The target is the phosphohistidine phosphatase SixA from Verrucomicrobiota.

Target sequence: MKLHLVRHAAASDIAPSDAERELTREGREQARIAGAALARLGATPNQILTSPLARARQTAAIIAQQLNFGNEVAVFDELLNDCSTAHLLRALKTFADASEIILVGHMPSLAEHLAVLIGSKNPEALSLGKASIASVELDDLRPGRAELRWFLRQKQLRLLAS

Starting minibinder sequence: SLEELVELVKKELRKRIDEYHEKNKIKKFSAFQESKAEKIAKEVAKKYGLSGPEYEETLHNLVEFAIFYLYRKVKGE

Here is the predicted structure of the unmutated complex.
Amino acid sequence: MKLHLVRHAAASDIAPSDAERELTREGREQARIAGAALARLGATPNQILTSPLARARQTAAIIAQQLNFGNEVAVFDELLNDCSTAHLLRALKTFADASEIILVGHMPSLAEHLAVLIGSKNPEALSLGKASIASVELDDLRPGRAELRWFLRQKQLRLLAS
Amino acid sequence: SLEELVELVKKELRKRIDEYHEKNKIKKFSAFQESKAEKIAKEVAKKYGLSGPEYEETLHNLVEFAIFYLYRKVKGE
């Protein structure tokens, strides 16, 4: 199974609430670039899961468009920052037969999830920028079982998408 | 030096984030807390002149420092 951990793209500070903050024009372009780079890397996800926050859902939708994803993007509350890695992994068991999943979430929880998956004790070394992607491969949804395949920031993703 | 300037910014970030956490008695690290830590980091970095395109990577690292610092305070680490 391949997991792609994506941090949501740049969002506006102007909104009725934090949950309703939407992507900026720059953030939409960041998400398009992330999706285009995933396509160039040959990503064919079975599932795209996103946190319920507007900026994450919008990031996931743009990536889905770039990949011509034929299913609905599913909302996954376990991608919120206050969800533990153990809880996320338990919730992901319903997708254990998926070959490739995109997860759209937030910092710092994505860095913690990545660290737990690859057996690192230093999530700060694995910080994701806006619309950046870490890709791992694993046979088993348990701590320390994942291999880090690549970790790319927007600068590298832009080069791949061009 | 840029290294000395970054350490000054981190020192002020720790202080401002400690004050924010203490004042608000934050129990859970939400997306609002992530957004607030980012805002504090950008404000402090701008105060020290680290807000131009030549500092984009430095600013990213300072933002992530602030986010993790607040996260650890909320978790009691």

All structures and effects of substitutions described here are computed predictions, not measurements.

Q: Would Ala31Gly, in the binder's second helix, hurt how it sticks to the target?

A: No, it is predicted to help. Alanine only grazes target Asp18, Leu53, Arg55 and Asn81, whereas the glycine backbone hydrogen-bonds to target Asp18 and Arg21. Losing the methyl group probably lets the helix settle closer, and several nearby contacts rearrange. Gly31 is carried forward.

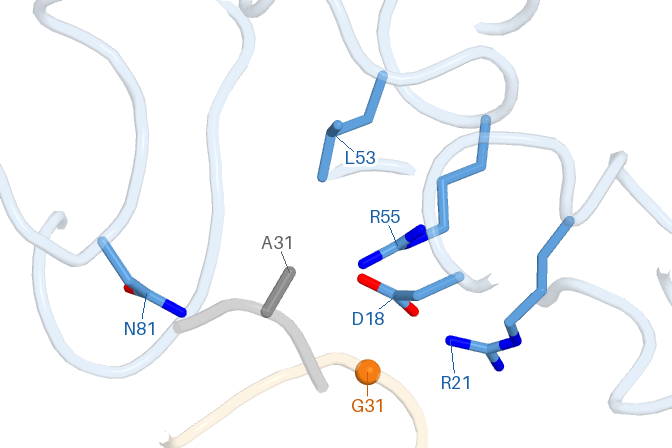
Ala31Gly near target Asp18, Arg21 and Arg55, with the old side chain gray, the new residue orange and the target's residues blue. Only one of the repeated predictions is pictured each time, with dashes for its possible hydrogen bonds; the text counts only contacts that most of the models share.

Q: Does binding get worse or better with His60Phe, in the binder's third helix?

A: Better, by prediction. Histidine rests against target Arg153 alone. Phenylalanine keeps that contact and also covers target Ser127, Leu128 and Gly129, suggesting that a larger, nonpolar ring suits this loop. Phe60 joins the running best.

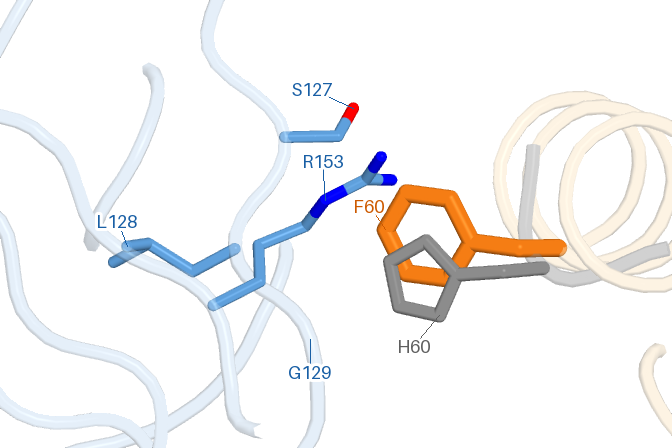
His60Phe beside target Ser127, Leu128, Gly129 and Arg153.

Q: Is Glu34Lys, in the binder's second helix, deleterious to binding?

A: Yes, it is predicted to be severely deleterious. Glutamate forms a salt bridge with target Arg7, and with lysine the binder cannot be placed reliably. Repulsion between two positive side chains is a plausible cause. Glu34 stays.

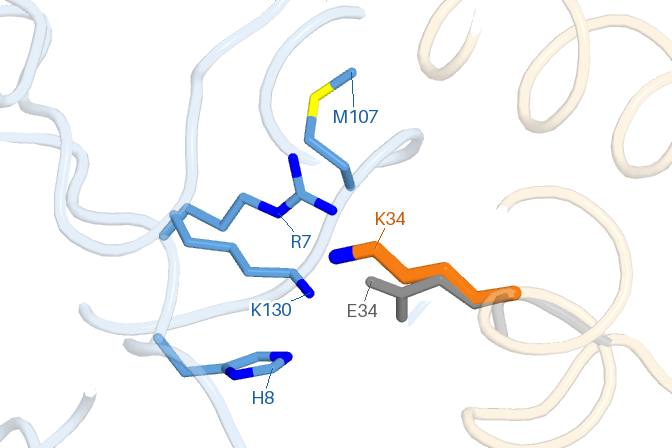
Glu34Lys laid onto the earlier design's pose, with target Arg7, His8, Met107 and Lys130.

Q: Following Gly31Trp, how does the binder compare with the running best?

A: It is expected to bind far worse. Glycine's backbone hydrogen-bonds to target Asp18, while the tryptophan variant has no dependable bound arrangement. So close an approach probably leaves no room for an indole ring. Gly31 is retained.

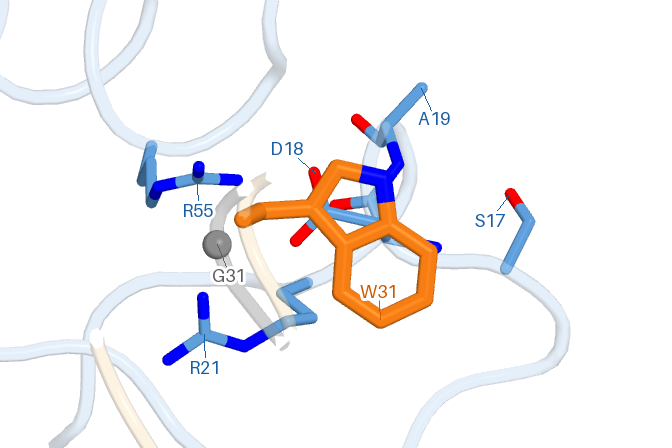
Gly31Trp laid onto the earlier design's pose, near target Asp18, Ala19 and Arg21.

Q: If Phe60Ile were made in the binder, would binding suffer?

A: Yes, predicted binding would suffer greatly. Isoleucine touches target Arg153 but gives up Ser127, Leu128 and Gly129, and binder Glu64 moves its salt bridge from target Arg7 to Arg153. A branched hydrophobic side chain apparently cannot cover the loop as the flat ring does. Phe60 stays.

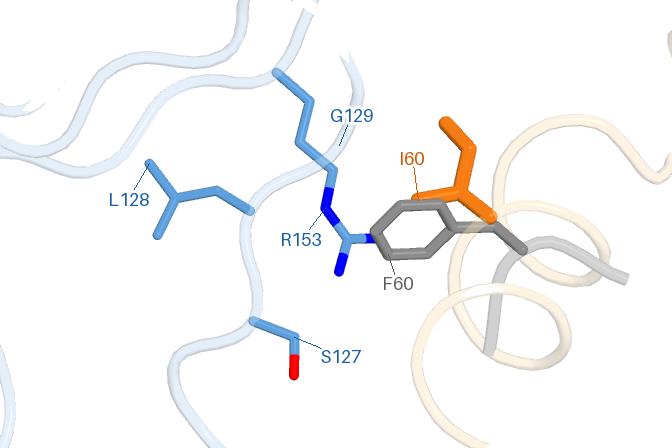
Phe60Ile beside target Ser127, Leu128, Gly129 and Arg153.

Q: Does the variant with Phe68Lys, in the binder's third helix, outperform the running best?

A: No, it is predicted to underperform by a wide margin. Phenylalanine lies across target Met107, Pro108, Ala111, Pro123 and Glu124, and lysine yields no trustworthy complex. Burying a charge on this largely nonpolar patch is probably costly. Phe68 is kept.

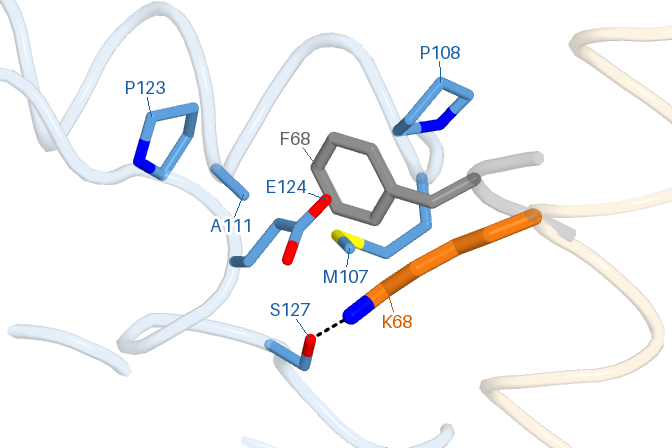
Phe68Lys with target Met107, Pro108, Ala111, Pro123 and Glu124.

Q: Would Glu64Asp, in the binder's third helix, hurt its hold on the target?

A: Yes, it is predicted to hurt a great deal. Glutamate forms a salt bridge with target Arg7 and leans on Ser127. Aspartate hydrogen-bonds to that serine but no longer reaches the arginine, and binder Phe68 loses target Ala111. Since the charge is unchanged, the shorter side chain is the likely problem. Glu64 stays.

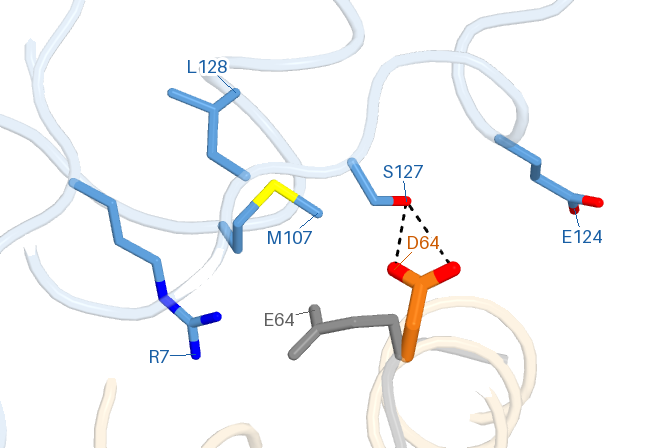
Glu64Asp near target Arg7, Met107 and Ser127.

Q: Does binding get worse or better with Glu38Arg, in the binder's second helix?

A: Much worse, according to the prediction. A salt bridge with target Lys130 gives way to a positive charge close to both target Lys130 and Arg7, which probably repel it. Several third-helix contacts also disappear. Glu38 is retained.

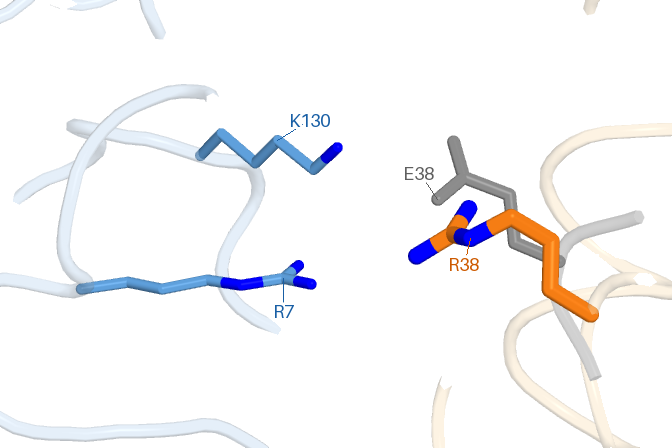
Glu38Arg with target Arg7 and Lys130.

Q: Is the binder substitution Gly31Tyr deleterious to binding?

A: Yes, the computed effect is strongly deleterious. Tyrosine touches target Asp18, Ala19 and Leu53, but the backbone hydrogen bond to Asp18 is gone, as are the bonds from binder Ser35 to target Asp13 and binder Tyr71 to target Asn81. Bulk here seems to disturb the helix's seating. Gly31 stays.

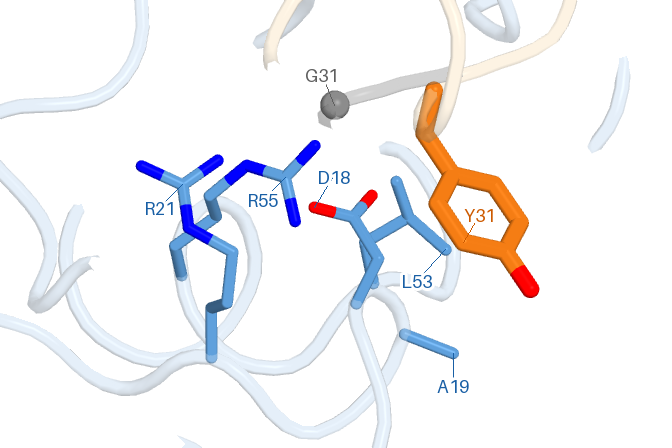
Gly31Tyr near target Asp18, Ala19 and Leu53.

Q: Following Phe32Trp, in its second helix, how does the binder compare with the running best?

A: It is predicted to bind better. Phenylalanine contacts target Ser17 and Asp18, and tryptophan extends that footprint to Asp13 and Arg21. The broader, somewhat polar indole plausibly suits this charged surface. Trp32 is carried forward alongside Gly31 and Phe60.

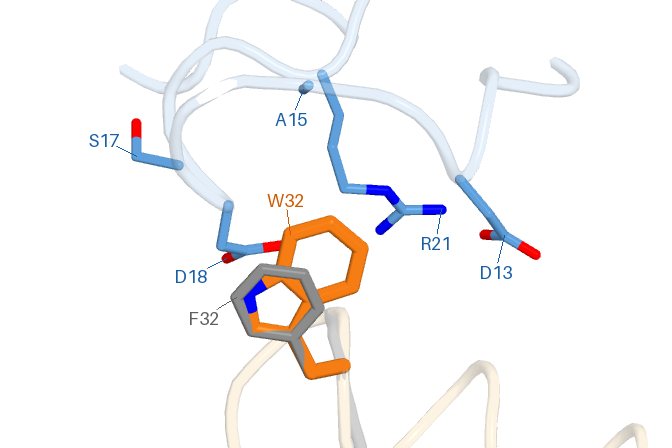
Phe32Trp beside target Asp13, Ser17, Asp18 and Arg21.

Q: If Glu38Gly were made in the binder, would binding suffer?

A: Yes, it is expected to suffer. In the running best, glutamate now only brushes target Lys130, and glycine makes no lasting contact. Binder Ser35 also loses its hydrogen bond to target Arg21. Glycine may loosen the helix or remove a longer-range charge attraction. Glu38 is kept.

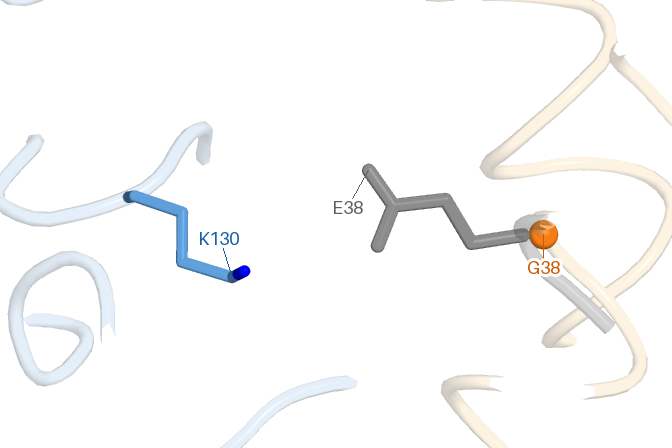
Glu38Gly with target Lys130.

Q: Does the binder's Phe60Trp variant outperform the running best?

A: No, it is predicted to fall far short. Tryptophan keeps target Ser127 and Arg153 but loses Leu128 and Gly129. Taken with histidine and isoleucine, this suggests that the site selects for the shape of a phenyl ring more than for size. Phe60 stays.

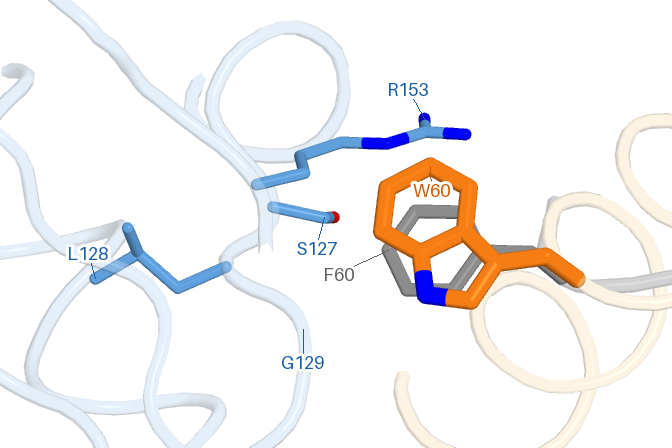
Phe60Trp beside target Ser127, Leu128, Gly129 and Arg153.

Q: Would Glu57Gln, in the binder's third helix, hurt how it sticks to the target?

A: No, no real effect is predicted. The salt bridge with target Arg153 becomes a hydrogen bond, so a neutral polar partner appears sufficient. With nothing gained, the running best keeps Glu57.

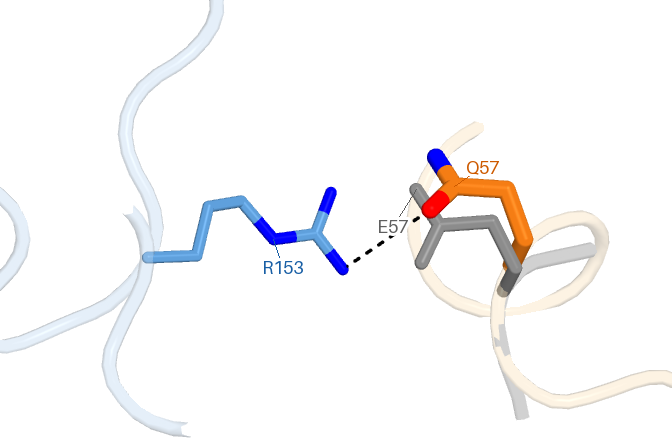
Glu57Gln with target Arg153.

Q: Does binding get worse or better with Ser35Arg, in the binder's second helix?

A: Neither, by prediction. Serine hydrogen-bonds to target Asp13 and Arg21. Arginine lies against both and forms a salt bridge with Asp13, but brings its charge near target Arg21 and Lys130. Attraction and repulsion may roughly cancel. Ser35 is retained.

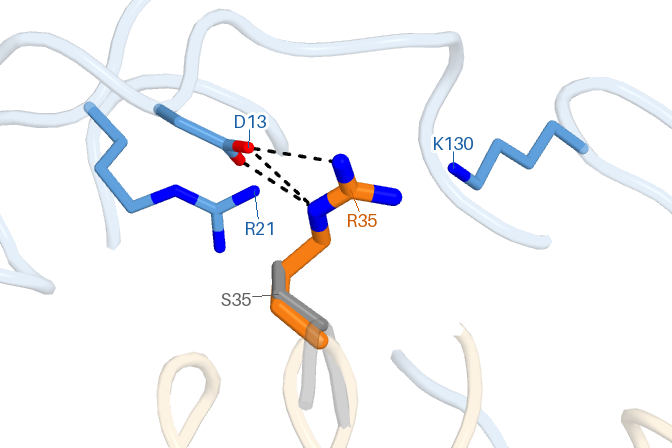
Ser35Arg among target Asp13, Arg21 and Lys130.

Q: Is the binder substitution Ser35Tyr deleterious to binding?

A: Yes, it is modelled as deleterious. Tyrosine touches and hydrogen-bonds to target Asp13 but loses serine's bond to Arg21. Because arginine is tolerated, size alone is an unlikely cause, and the rigid ring may be unable to engage both partners. Ser35 stays.

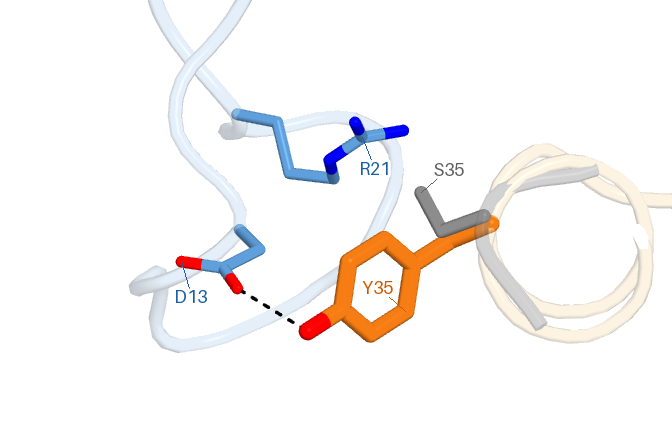
Ser35Tyr with target Asp13 and Arg21.

Q: Following Phe29Pro, in the loop before its second helix, how does the binder compare with the running best?

A: It is predicted to bind far worse. Phenylalanine sits against target Pro108, whereas proline contacts target Asn81 instead. The loss of nonpolar packing, a constrained loop backbone or both could be responsible. Phe29 is kept.

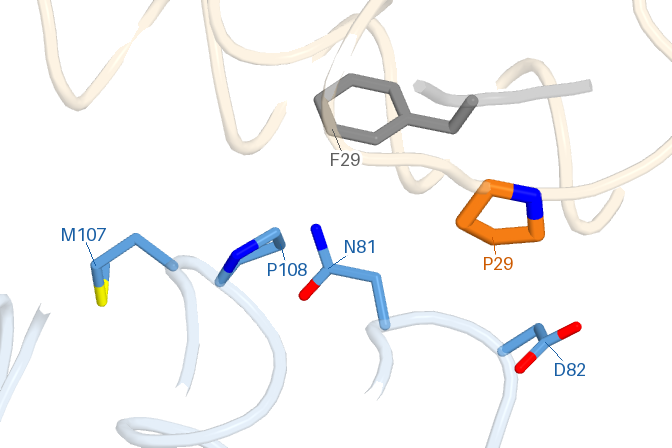
Phe29Pro near target Asn81, Asp82, Met107 and Pro108.

Q: If Glu64Gln were made in the binder, would binding suffer?

A: No, it is expected to hold steady. Glutamine loses the salt bridge with target Arg7 but still rests on Ser127. It matches glutamate's length without its charge, while aspartate does the reverse and fares much worse, so length appears to matter more here. Glu64 remains in the running best.

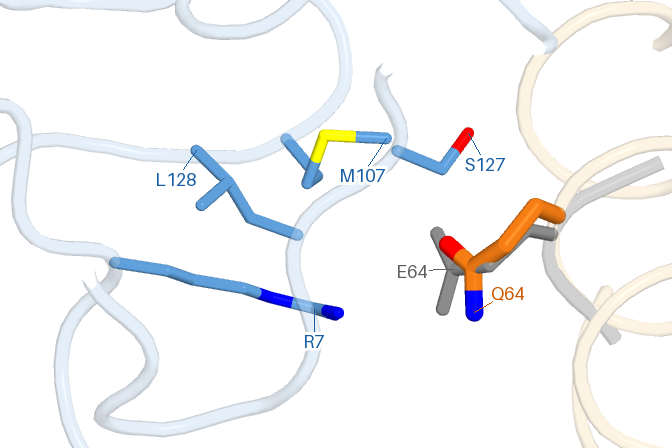
Glu64Gln near target Arg7, Met107, Ser127 and Leu128.

The best design overall combines Ala31Gly, Phe32Trp and His60Phe, and is predicted to bind far better than the start.

Final sequence: SLEELVELVKKELRKRIDEYHEKNKIKKFSGWQESKAEKIAKEVAKKYGLSGPEYEETLFNLVEFAIFYLYRKVKGE

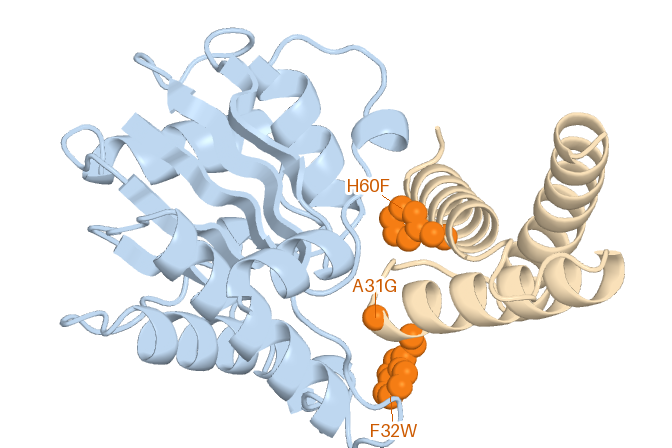
The final complex, with the target pale blue, the binder pale orange and the side chains that differ from the start as orange spheres.

Against this target, the predictions favor well-fitted aromatic rings on the binder: Phe29 on target Pro108, Trp32 across target Asp13, Ser17, Asp18 and Arg21, Phe60 on the target's Ser127 to Gly129 loop, and Phe68 on the patch around target Met107. Binder Ile67, Tyr71 and Arg72 add contacts near that patch, though no trial tests them. Position 31 does best as glycine, whose backbone can reach target Asp18.

Among the binder's polar positions, the predictions favor glutamates at 34 and 38, facing target Arg7 and Lys130. Positions 57 and 64 accept glutamate or glutamine, and 35 accepts serine or arginine. They disfavor positive charge at 34, 38 or 68, bulky rings at 31, tyrosine at 35, proline at 29, glycine at 38, a shortened side chain at 64, and histidine, isoleucine or tryptophan in place of Phe60.